The site posed a mixed chemical problem: an antibody had to cover a hydrophobic patch, formed by a helix and neighbouring strands and loops, while also accommodating the charged and polar side chains near the start of that helix. The target was a DUF2922 domain-containing protein from Lacticaseibacillus nasuensis, possibly a single domain of it. Nothing was tested at the bench, and all structures and binding effects were computed.

Target sequence: MQTLQLIFTDTNGGRRVLSLARAEAPDADVIRQAMQAIADTKLFKKDDNVIYATPVAANGVVTETHALYLA

Starting antibody Fv: VH: QVQLQQSGAEVKKPGESLKISCEASGYDLTYLRIGWVRQMPGKGLEWMGIIYISDSDTRYSPPFQGQVTITADRSITTAYLEWSSLKASDTAMYYCARFPPDGGKGDSDPWGQGTLVTVSS VL: DIQMTQSPDSLAVSLGERATINCESSQTLRFLGGLVNALAWYQQKPGQPPKLLISWATLRASGVPDRFSGSGSGTSFTLTISSLQAEDVAVYYCQQFSSYPYTFGQGTRLEIK

The two are predicted to dock like this:
């Protein structure tokens, strides 16, 4: 299990991150095409700013915790 | 953009082997995955399997697992569909196409023109 | 495997009228948190390979006329032809690409009434 982190630029140049917890990573080309599809809908906006306007990157994030002390 | 050219029609007898091809040409084939689709006479579309051209990673739909072999030659950007022993029930039109579909390039995501395979005694 | 069921199997619609084709999946096609759905629509005319009409449930492919539209989410999807033209006589297929194998619906034959 990993967190899938999708990074976009909004239409004002701001960085926007969509995080999906406990996702299995799809193939990279499928993720890329899906992010482009999200952008092409232009449905995710606040006022006139399209939040997910330009795909930038997709990361799989795995966090490991090593307990060093337990009370 | 991506253009898919398939090999010509085949007339075969049961028990013979066959290898048909799907040659891709165009720009940026780095992520190209080619799938094969069977259409038996008068029937619908059946997704057979897919290959990632870059590393030959291959996935089959269960009815076709072990019945056909999908391979690729990366150096000429070509996918293949192969039978070791044809059956009359393999008579069908076979298409190759890019999957998942990409509707944003050129005049839509092209399919191969189809390869008719006829297997009869 | 995700099963895809189209309805109706065939329909006849008068020129200029609306045609509606439904596609239902056995599992959700919501992708990336439901922001998109992994479903495509294809048109196939006799003797021709299939042609992509709609990707990601709602996005018209390049060169596809505005009269074609896709809608739906989750497990239920619709292809609509708002004003039927003679050249729209074909078999229409939906396809899921959420998970392998990328299964097709059984097809819907559309004819002029």
């Amino acid at each position: 299990m990993q967190t899938l982190q999708l990074i976009f630029t909004d239409t004002n140049g701001g960085r926007r991150v969509l995080s999906l917890a406990r996702a299995e990573a799809p193939d990279a080309d499928v993720i890329r095409q899906a992010m482009q599809a999200i952008a092409d809908t232009k449905l995710f906006k606040k006022d006139d700013n399209v939040i997910y306007a330009t795909p930038v990157a997709a990361n799989g994030v795995v966090t490991e915790t090593h307990a060093l002390y337990l009370a | 953009q991506v253009q898919l050219q398939q090999s010509g029609a085949e007339v075969k007898k049961p028990g013979e082997s066959l290898k048909i091809s799907c040659e891709a040409s165009g720009y940026d084939l780095t992520y190209l995955r080619i799938g094969w689709v069977r259409q038996m006479p008068g029937k619908g579309l059946e997704w057979m399997g897919i290959i990632y051209i870059s590393d030959s990673d291959t996935r089959y739909s269960p009815p076709f697992q072990g019945q056909v072999t999908i391979t690729a030659d990366r150096s000429i950007t070509t996918a293949y569909l192969e039978w070791s022993s044809l059956k009359a029930s393999d008579t069908a039109m076979y298409y190759c196409a890019r999957f998942p579909p990409d509707g944003g390039k050129g005049d839509s995501d092209p399919w191969g023109q189809g390869t008719l395979v006829t297997v009869s005694s | 495997d995700i099963q895809m069921t189209q309805s109706p199997d065939s329909l006849a619609v008068s020129l200029g009228e609306r045609a509606t084709i439904n596609c239902e999946s056995s599992q959700t096609l919501r992708f990336l948190g439901g922001l998109v759905n992994a479903l495509a629509w294809y048109q196939q005319k006799p003797g021709q390979p299939p042609k992509l009409l709609i990707s990601w449930a709602t996005l018209r492919a390049s060169g596809v006329p505005d009269r074609f539209s896709g809608s739906g989410s989750g497990t239920s999807f619709t292809l609509t032809i708002s004003s039927l033209q003679a050249e729209d006589v074909a078999v229409y297929y939906c396809q899921q690409f959420s998970s392998y194998p990328y299964t097709f619906g059984q097809g819907t034959r559309l004819e002029i009434k």

Residues were numbered sequentially along each chain, without an antibody numbering scheme. In the starting model, light-chain Phe31, Leu32, Leu35 and Val36 in CDR-L1 covered the hydrophobic patch, while light-chain Trp56 and Leu59 in CDR-L2 lay along the helix. Heavy-chain Arg33 formed salt bridges with target Asp27 and Asp29, and heavy-chain Tyr31 and Pro100 rested against target Asp29 and Val30, respectively.

The first variant combined light-chain F31Q and G33P, and predicted affinity decreased sharply. The phenylalanine had covered target Pro26, Val30 and Ala34, while the glycine had grazed target Leu20. The variant could not be placed reliably on the target. Losing an aromatic surface or constraining CDR-L1 with proline could each have been responsible.

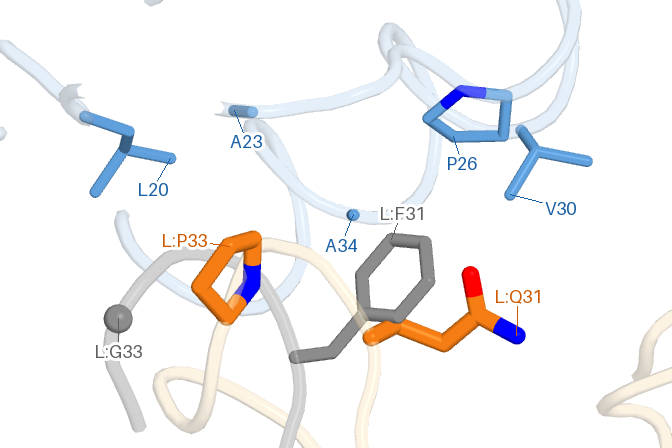
Light-chain F31Q and G33P near target Leu20, Pro26, Val30 and Ala34, with old side chains in gray, new ones in orange and target residues in blue. Here and below, any dashes link polar atoms that lie close in one sampled model; a bond that most other predictions lack is treated as absent in the text.

Heavy-chain R33H, in CDR-H1, was predicted to be damaging. The arginine had paired with target Asp27 and Asp29, and no dependable binding geometry emerged for its replacement. Histidine, being shorter and mostly neutral, was probably a poor partner for these carboxylates.

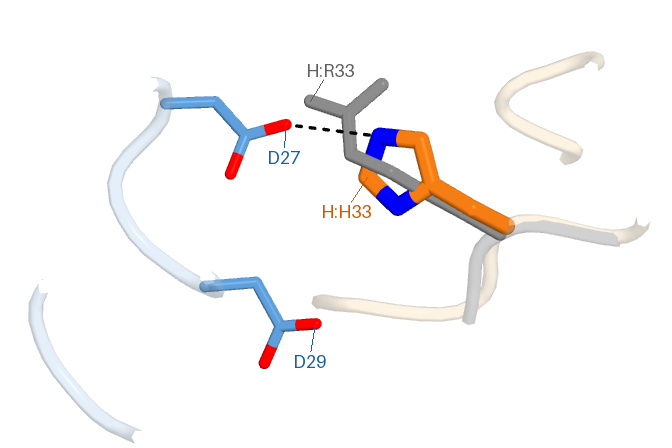
Heavy-chain R33H beside target Asp27 and Asp29.

With light-chain L59W, predicted binding was reduced. The leucine had sat against Ala37, Asp40 and Thr41 at the far end of the target helix. The much larger indole may not have fitted there, although the modelled complex was too uncertain to show its contacts.

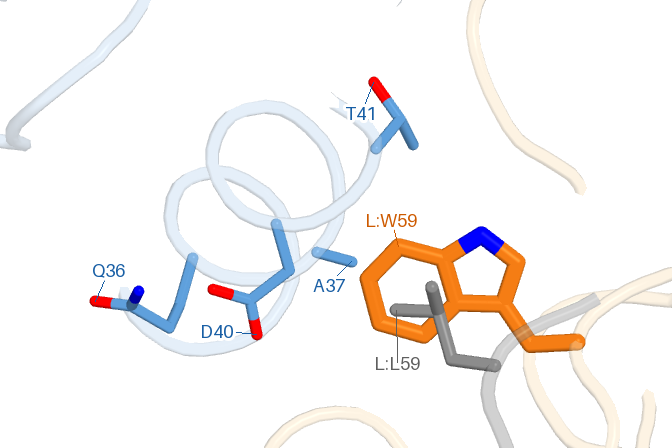
Light-chain L59W with target Gln36, Ala37, Asp40 and Thr41.

Heavy-chain Y52R together with light-chain V36I was favored by the calculation. The CDR-H2 tyrosine had made no consistent contact, whereas the arginine formed a salt bridge with target Asp27. In the light chain, valine had touched target Ala37 and Ile38, and isoleucine kept only the latter in this model. The new charge pair was a plausible source of the gain, but neither mutation was tried alone. Both were carried forward in the best design so far.

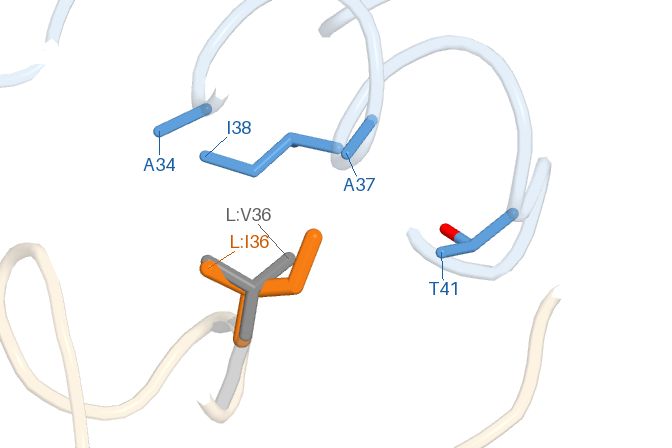
Light-chain V36I with target Ala34, Ala37, Ile38 and Thr41.

Predicted affinity decreased when heavy-chain R33Y and R52I were introduced together. Both arginines had formed salt bridges with target Asp27. The tyrosine lay against target Asp27 and Asp29 without offering a charge, and the isoleucine made no lasting contact. Heavy-chain Arg98 picked up a salt bridge with target Asp29, apparently too little to compensate.

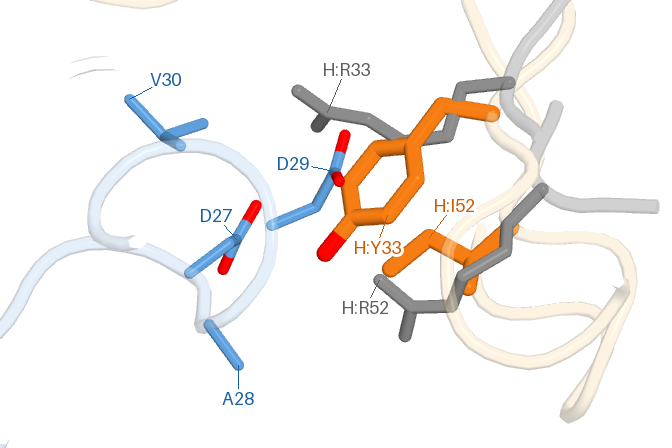
Heavy-chain R33Y and R52I near target Asp27, Ala28, Asp29 and Val30.

The calculation disfavored light-chain G33E. Glutamate made fuller contact with target Leu20 than glycine had, but neighbouring light-chain Leu32 lost its contact with target Ala34. A carboxylate beside a hydrophobic side chain may have been costly to desolvate, or the loop may have needed the backbone freedom of glycine.

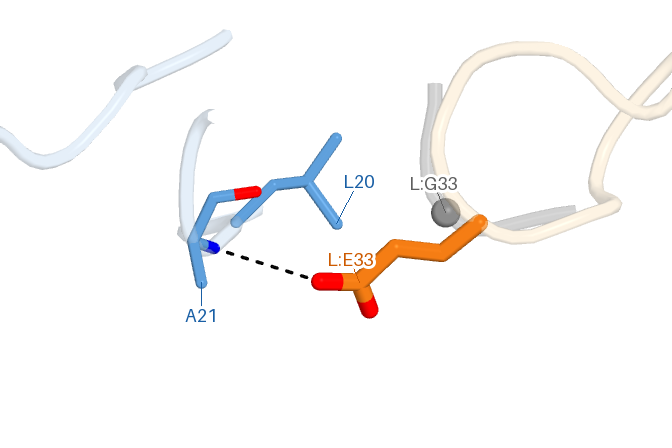
Light-chain G33E beside target Leu20 and Ala21.

Light-chain L35Y with I36L was predicted to be tolerated, leaving modelled binding essentially unchanged. Tyrosine met target Leu18, Ile38 and Phe44, as its predecessor had, and the new leucine reached target Ala34 and Ala37 as well as Ile38. Target Gln33 gained a backbone hydrogen bond with heavy-chain Pro101 but lost contact with light-chain Trp56. These changes may have offset one another, and the variant was not adopted.

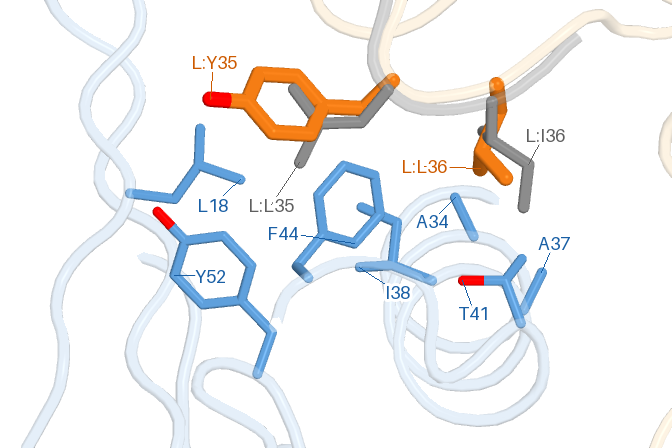
Light-chain L35Y and I36L among target Leu18, Ala34, Ala37, Ile38 and Phe44.

Light-chain L35V reduced predicted binding. Valine still touched target Leu18, Ile38 and Phe44, so the contact partners did not explain the result. The shorter, beta-branched side chain may have filled the space between them less completely.

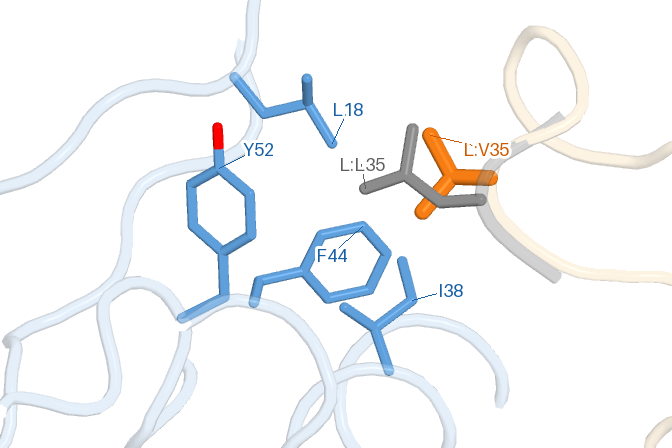
Light-chain L35V with target Leu18, Ile38, Phe44 and Tyr52.

The pairing of heavy-chain Y31L with light-chain L35Y was predicted to be advantageous. The heavy-chain leucine preserved contacts with target Asp29 and Arg32, while the light-chain tyrosine added target Tyr52 to Leu18, Ile38 and Phe44. Elsewhere, heavy-chain Arg33 settled against target Asp29, and heavy-chain Pro101 gained a backbone hydrogen bond to target Gln33. Broader coverage of the hydrophobic patch may have helped, but the same tyrosine had brought no net gain alongside light-chain I36L, so the credit belonged to the pair. This variant became the best design so far.

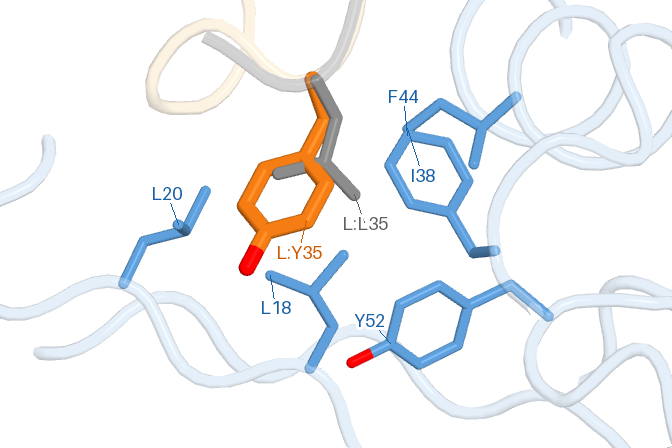
Light-chain L35Y with target Leu18, Leu20, Ile38, Phe44 and Tyr52.

Heavy-chain P101R combined with light-chain G33I was strongly disfavored by the calculation. The CDR-H3 proline had supplied a backbone hydrogen bond to target Gln33, and the glycine had only brushed target Leu20. No reliable pose was obtained. Every replacement of light-chain Gly33 had appeared in a poorer variant, suggesting that the loop suited glycine, although only the glutamate had been examined alone.

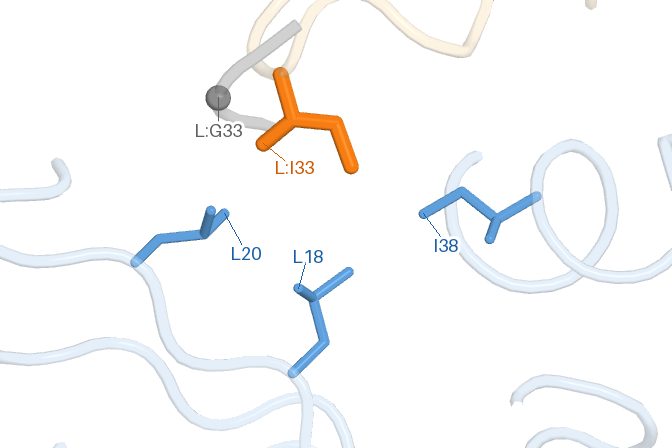
Light-chain G33I near target Leu18, Leu20 and Ile38.

For light-chain Y35I with W56L, predicted binding was greatly reduced. The tyrosine had spanned target Leu18, Ile38, Phe44 and Tyr52, and the tryptophan had covered target Gln33, Ala34 and Ala37. The new contacts could not be assigned with confidence. Both replacements were hydrophobic, which suggested that size and shape mattered at one or both positions.

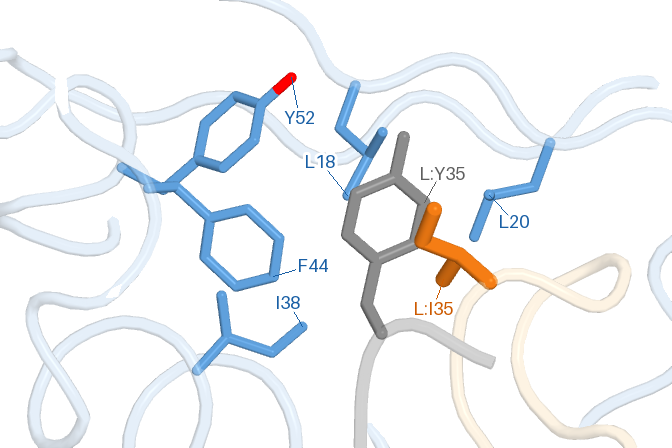
Light-chain Y35I with target Leu18, Leu20, Ile38, Phe44 and Tyr52.

A variant carrying light-chain L32N and Y35R showed a large decrease in predicted affinity. The leucine had contacted target Leu6, Leu20, Pro26 and Ala34, next to the surface covered by the tyrosine. The model gave no trustworthy arrangement for this complex. An amide and a charged guanidinium group were probably ill suited to burial against such a nonpolar surface.

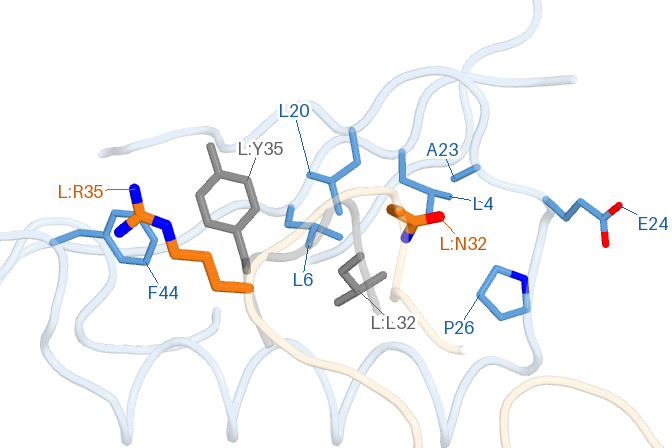
Light-chain L32N and Y35R near target Leu4, Leu6, Leu20, Pro26 and Phe44.

Light-chain L59F was predicted to be severely damaging. Phenylalanine retained the leucine's contacts with target Ala37, Asp40 and Thr41, yet heavy-chain Pro100 and Pro101 both lost their backbone hydrogen bonds to target Gln33. Extra bulk at one end of the helix may have shifted how the other chain was seated, an interpretation consistent with the earlier tryptophan at this position.

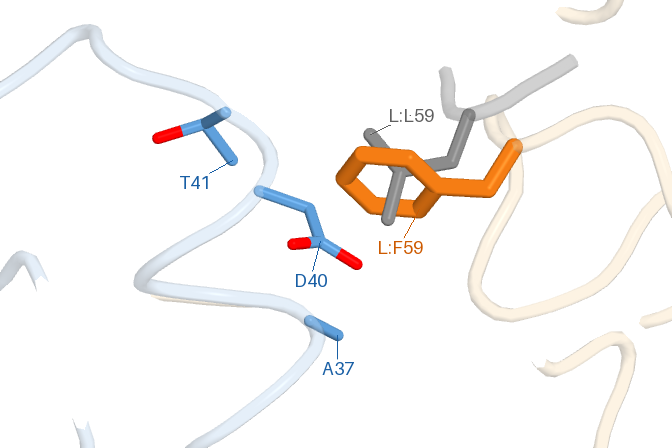
Light-chain L59F beside target Ala37, Asp40 and Thr41.

Predicted affinity increased with heavy-chain P101H. Histidine only grazed target Gln33 and gave up the proline's backbone hydrogen bond, so the benefit seemed indirect. Heavy-chain Arg98 gained a salt bridge with target Asp29, and heavy-chain Asp102 paired with target Arg32 while resting against Gln33. Heavy-chain Arg33 let go of target Asp29, and an unfavorable approach between heavy-chain Asp57 and target Asp27 disappeared. Replacing the proline may have let CDR-H3 align its charges better. The mutation was kept in the best design so far.

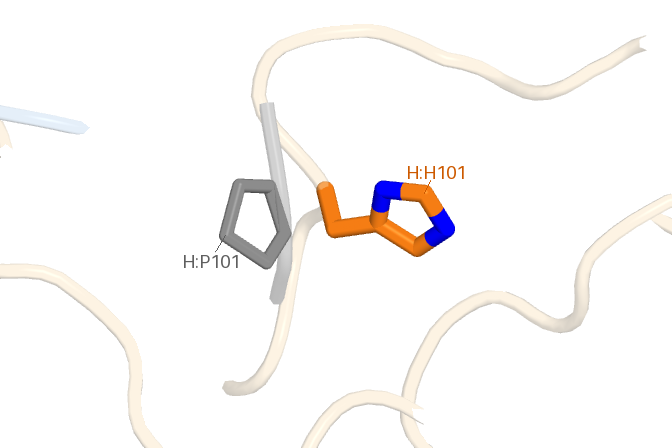
Heavy-chain P101H, with no target residue near enough to be drawn.

Heavy-chain D102N caused a steep fall in predicted affinity. The aspartate's salt bridge with target Arg32 vanished, and asparagine kept only a marginal contact with target Gln33. Because the two side chains were similar in size and shape, the comparison pointed to the negative charge as the important feature.

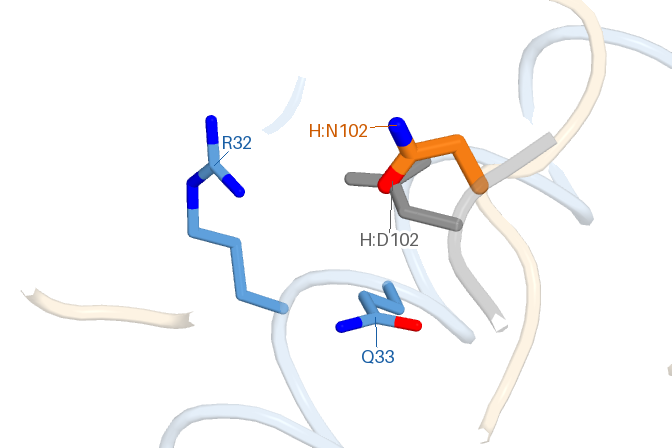
Heavy-chain D102N beside target Arg32 and Gln33.

The calculation heavily disfavored heavy-chain R98S. The arginine had paired with target Asp29 despite lying near the like charge of target Arg32, whereas serine made no stable contact. Heavy-chain Asp102 also lost its packing against target Gln33. Heavy-chain Arg33 regained a salt bridge with target Asp29, but neither that nor the relief of repulsion appeared to make up for the missing CDR-H3 arginine.

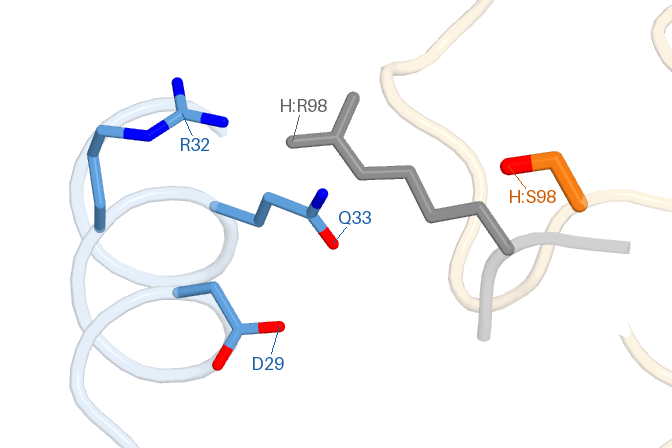
Heavy-chain R98S with target Asp29, Arg32 and Gln33.

When heavy-chain R98Y was paired with H101L, predicted binding was much reduced. Neither new side chain engaged the target consistently, so the arginine's salt bridge with target Asp29 and the histidine's slight contact with target Gln33 were gone. Heavy-chain Asp102 lost its salt bridge, and heavy-chain Pro100 traded its hydrogen bond for simple packing. Heavy-chain Arg33 paired with target Asp29 but lost packing against Asp27, and light-chain Leu32 reached target Ile38. Disruption of the CDR-H3 polar network probably outweighed the new contacts.

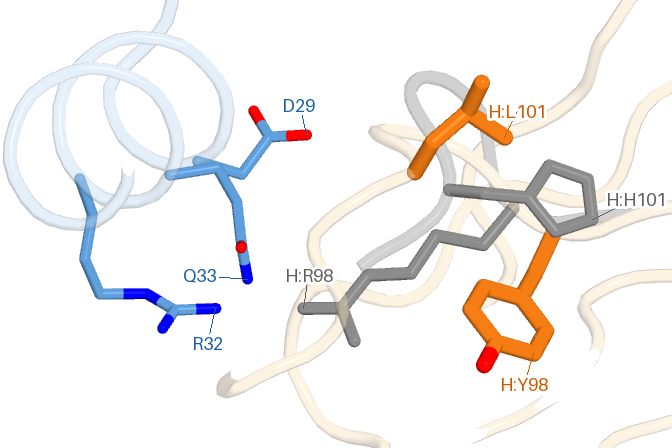
Heavy-chain R98Y and H101L near target Asp29, Arg32 and Gln33.

Heavy-chain L31F with light-chain Y35S was predicted to be highly damaging. The leucine had rested on target Ala28 and Asp29, and the tyrosine on target Leu18, Ile38, Phe44 and Tyr52. The variant's placement remained uncertain. A small, polar serine would be expected to leave that hydrophobic surface uncovered, though the phenylalanine could also have contributed.

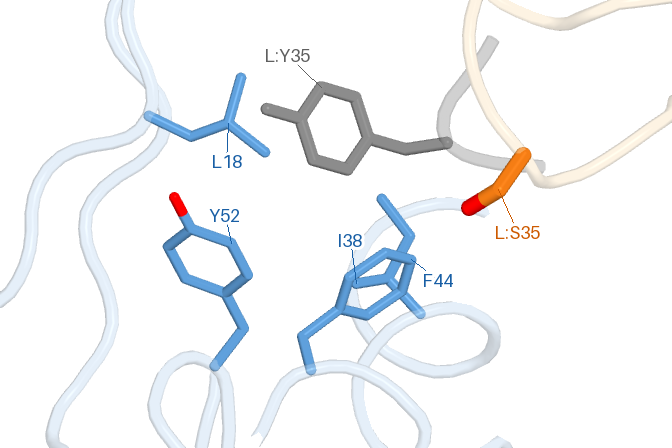
Light-chain Y35S, laid onto the earlier design's pose, with target Leu18, Ile38, Phe44 and Tyr52.

The best design overall carried heavy-chain Y31L, Y52R and P101H with light-chain L35Y and V36I. Its predicted binding was greatly improved over that of the starting design, and its interface was modelled with confidence.

Final design: VH: QVQLQQSGAEVKKPGESLKISCEASGYDLTLLRIGWVRQMPGKGLEWMGIIRISDSDTRYSPPFQGQVTITADRSITTAYLEWSSLKASDTAMYYCARFPHDGGKGDSDPWGQGTLVTVSS VL: DIQMTQSPDSLAVSLGERATINCESSQTLRFLGGYINALAWYQQKPGQPPKLLISWATLRASGVPDRFSGSGSGTSFTLTISSLQAEDVAVYYCQQFSSYPYTFGQGTRLEIK

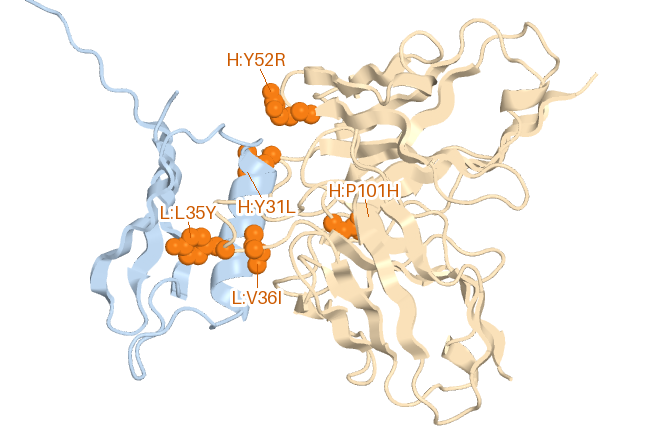
The whole final complex, with the target in pale blue, the binder in pale orange and side chains that differ from the start as orange spheres.

Taken together, the predictions favored a binder with well-fitted hydrophobic side chains on the light chain and complementary charges on the heavy chain. Light-chain Phe31, Leu32, Tyr35, Ile36 and Trp56 covered the target's nonpolar patch and helix face. Light-chain position 35 suited a substantial side chain, leucine or tyrosine, against target Leu18, Ile38 and Phe44, while light-chain positions 33 and 59 did best as glycine and leucine, respectively. At the charged end, the preferred arrangement set heavy-chain Arg33 and Arg52 against target Asp27, heavy-chain Arg98 against target Asp29, and heavy-chain Asp102 against target Arg32. Heavy-chain Leu31 and Pro100 supplied nearby packing, and heavy-chain His101 seemed to help through its effect on the loop.

The predictions argued against removing those charges, putting small or strongly polar side chains over the hydrophobic patch, replacing light-chain Gly33, or enlarging light-chain Leu59 to an aromatic residue. They favored side chains that suited their own part of the target and also left CDR-H3 able to reach target Asp29, Arg32 and Gln33.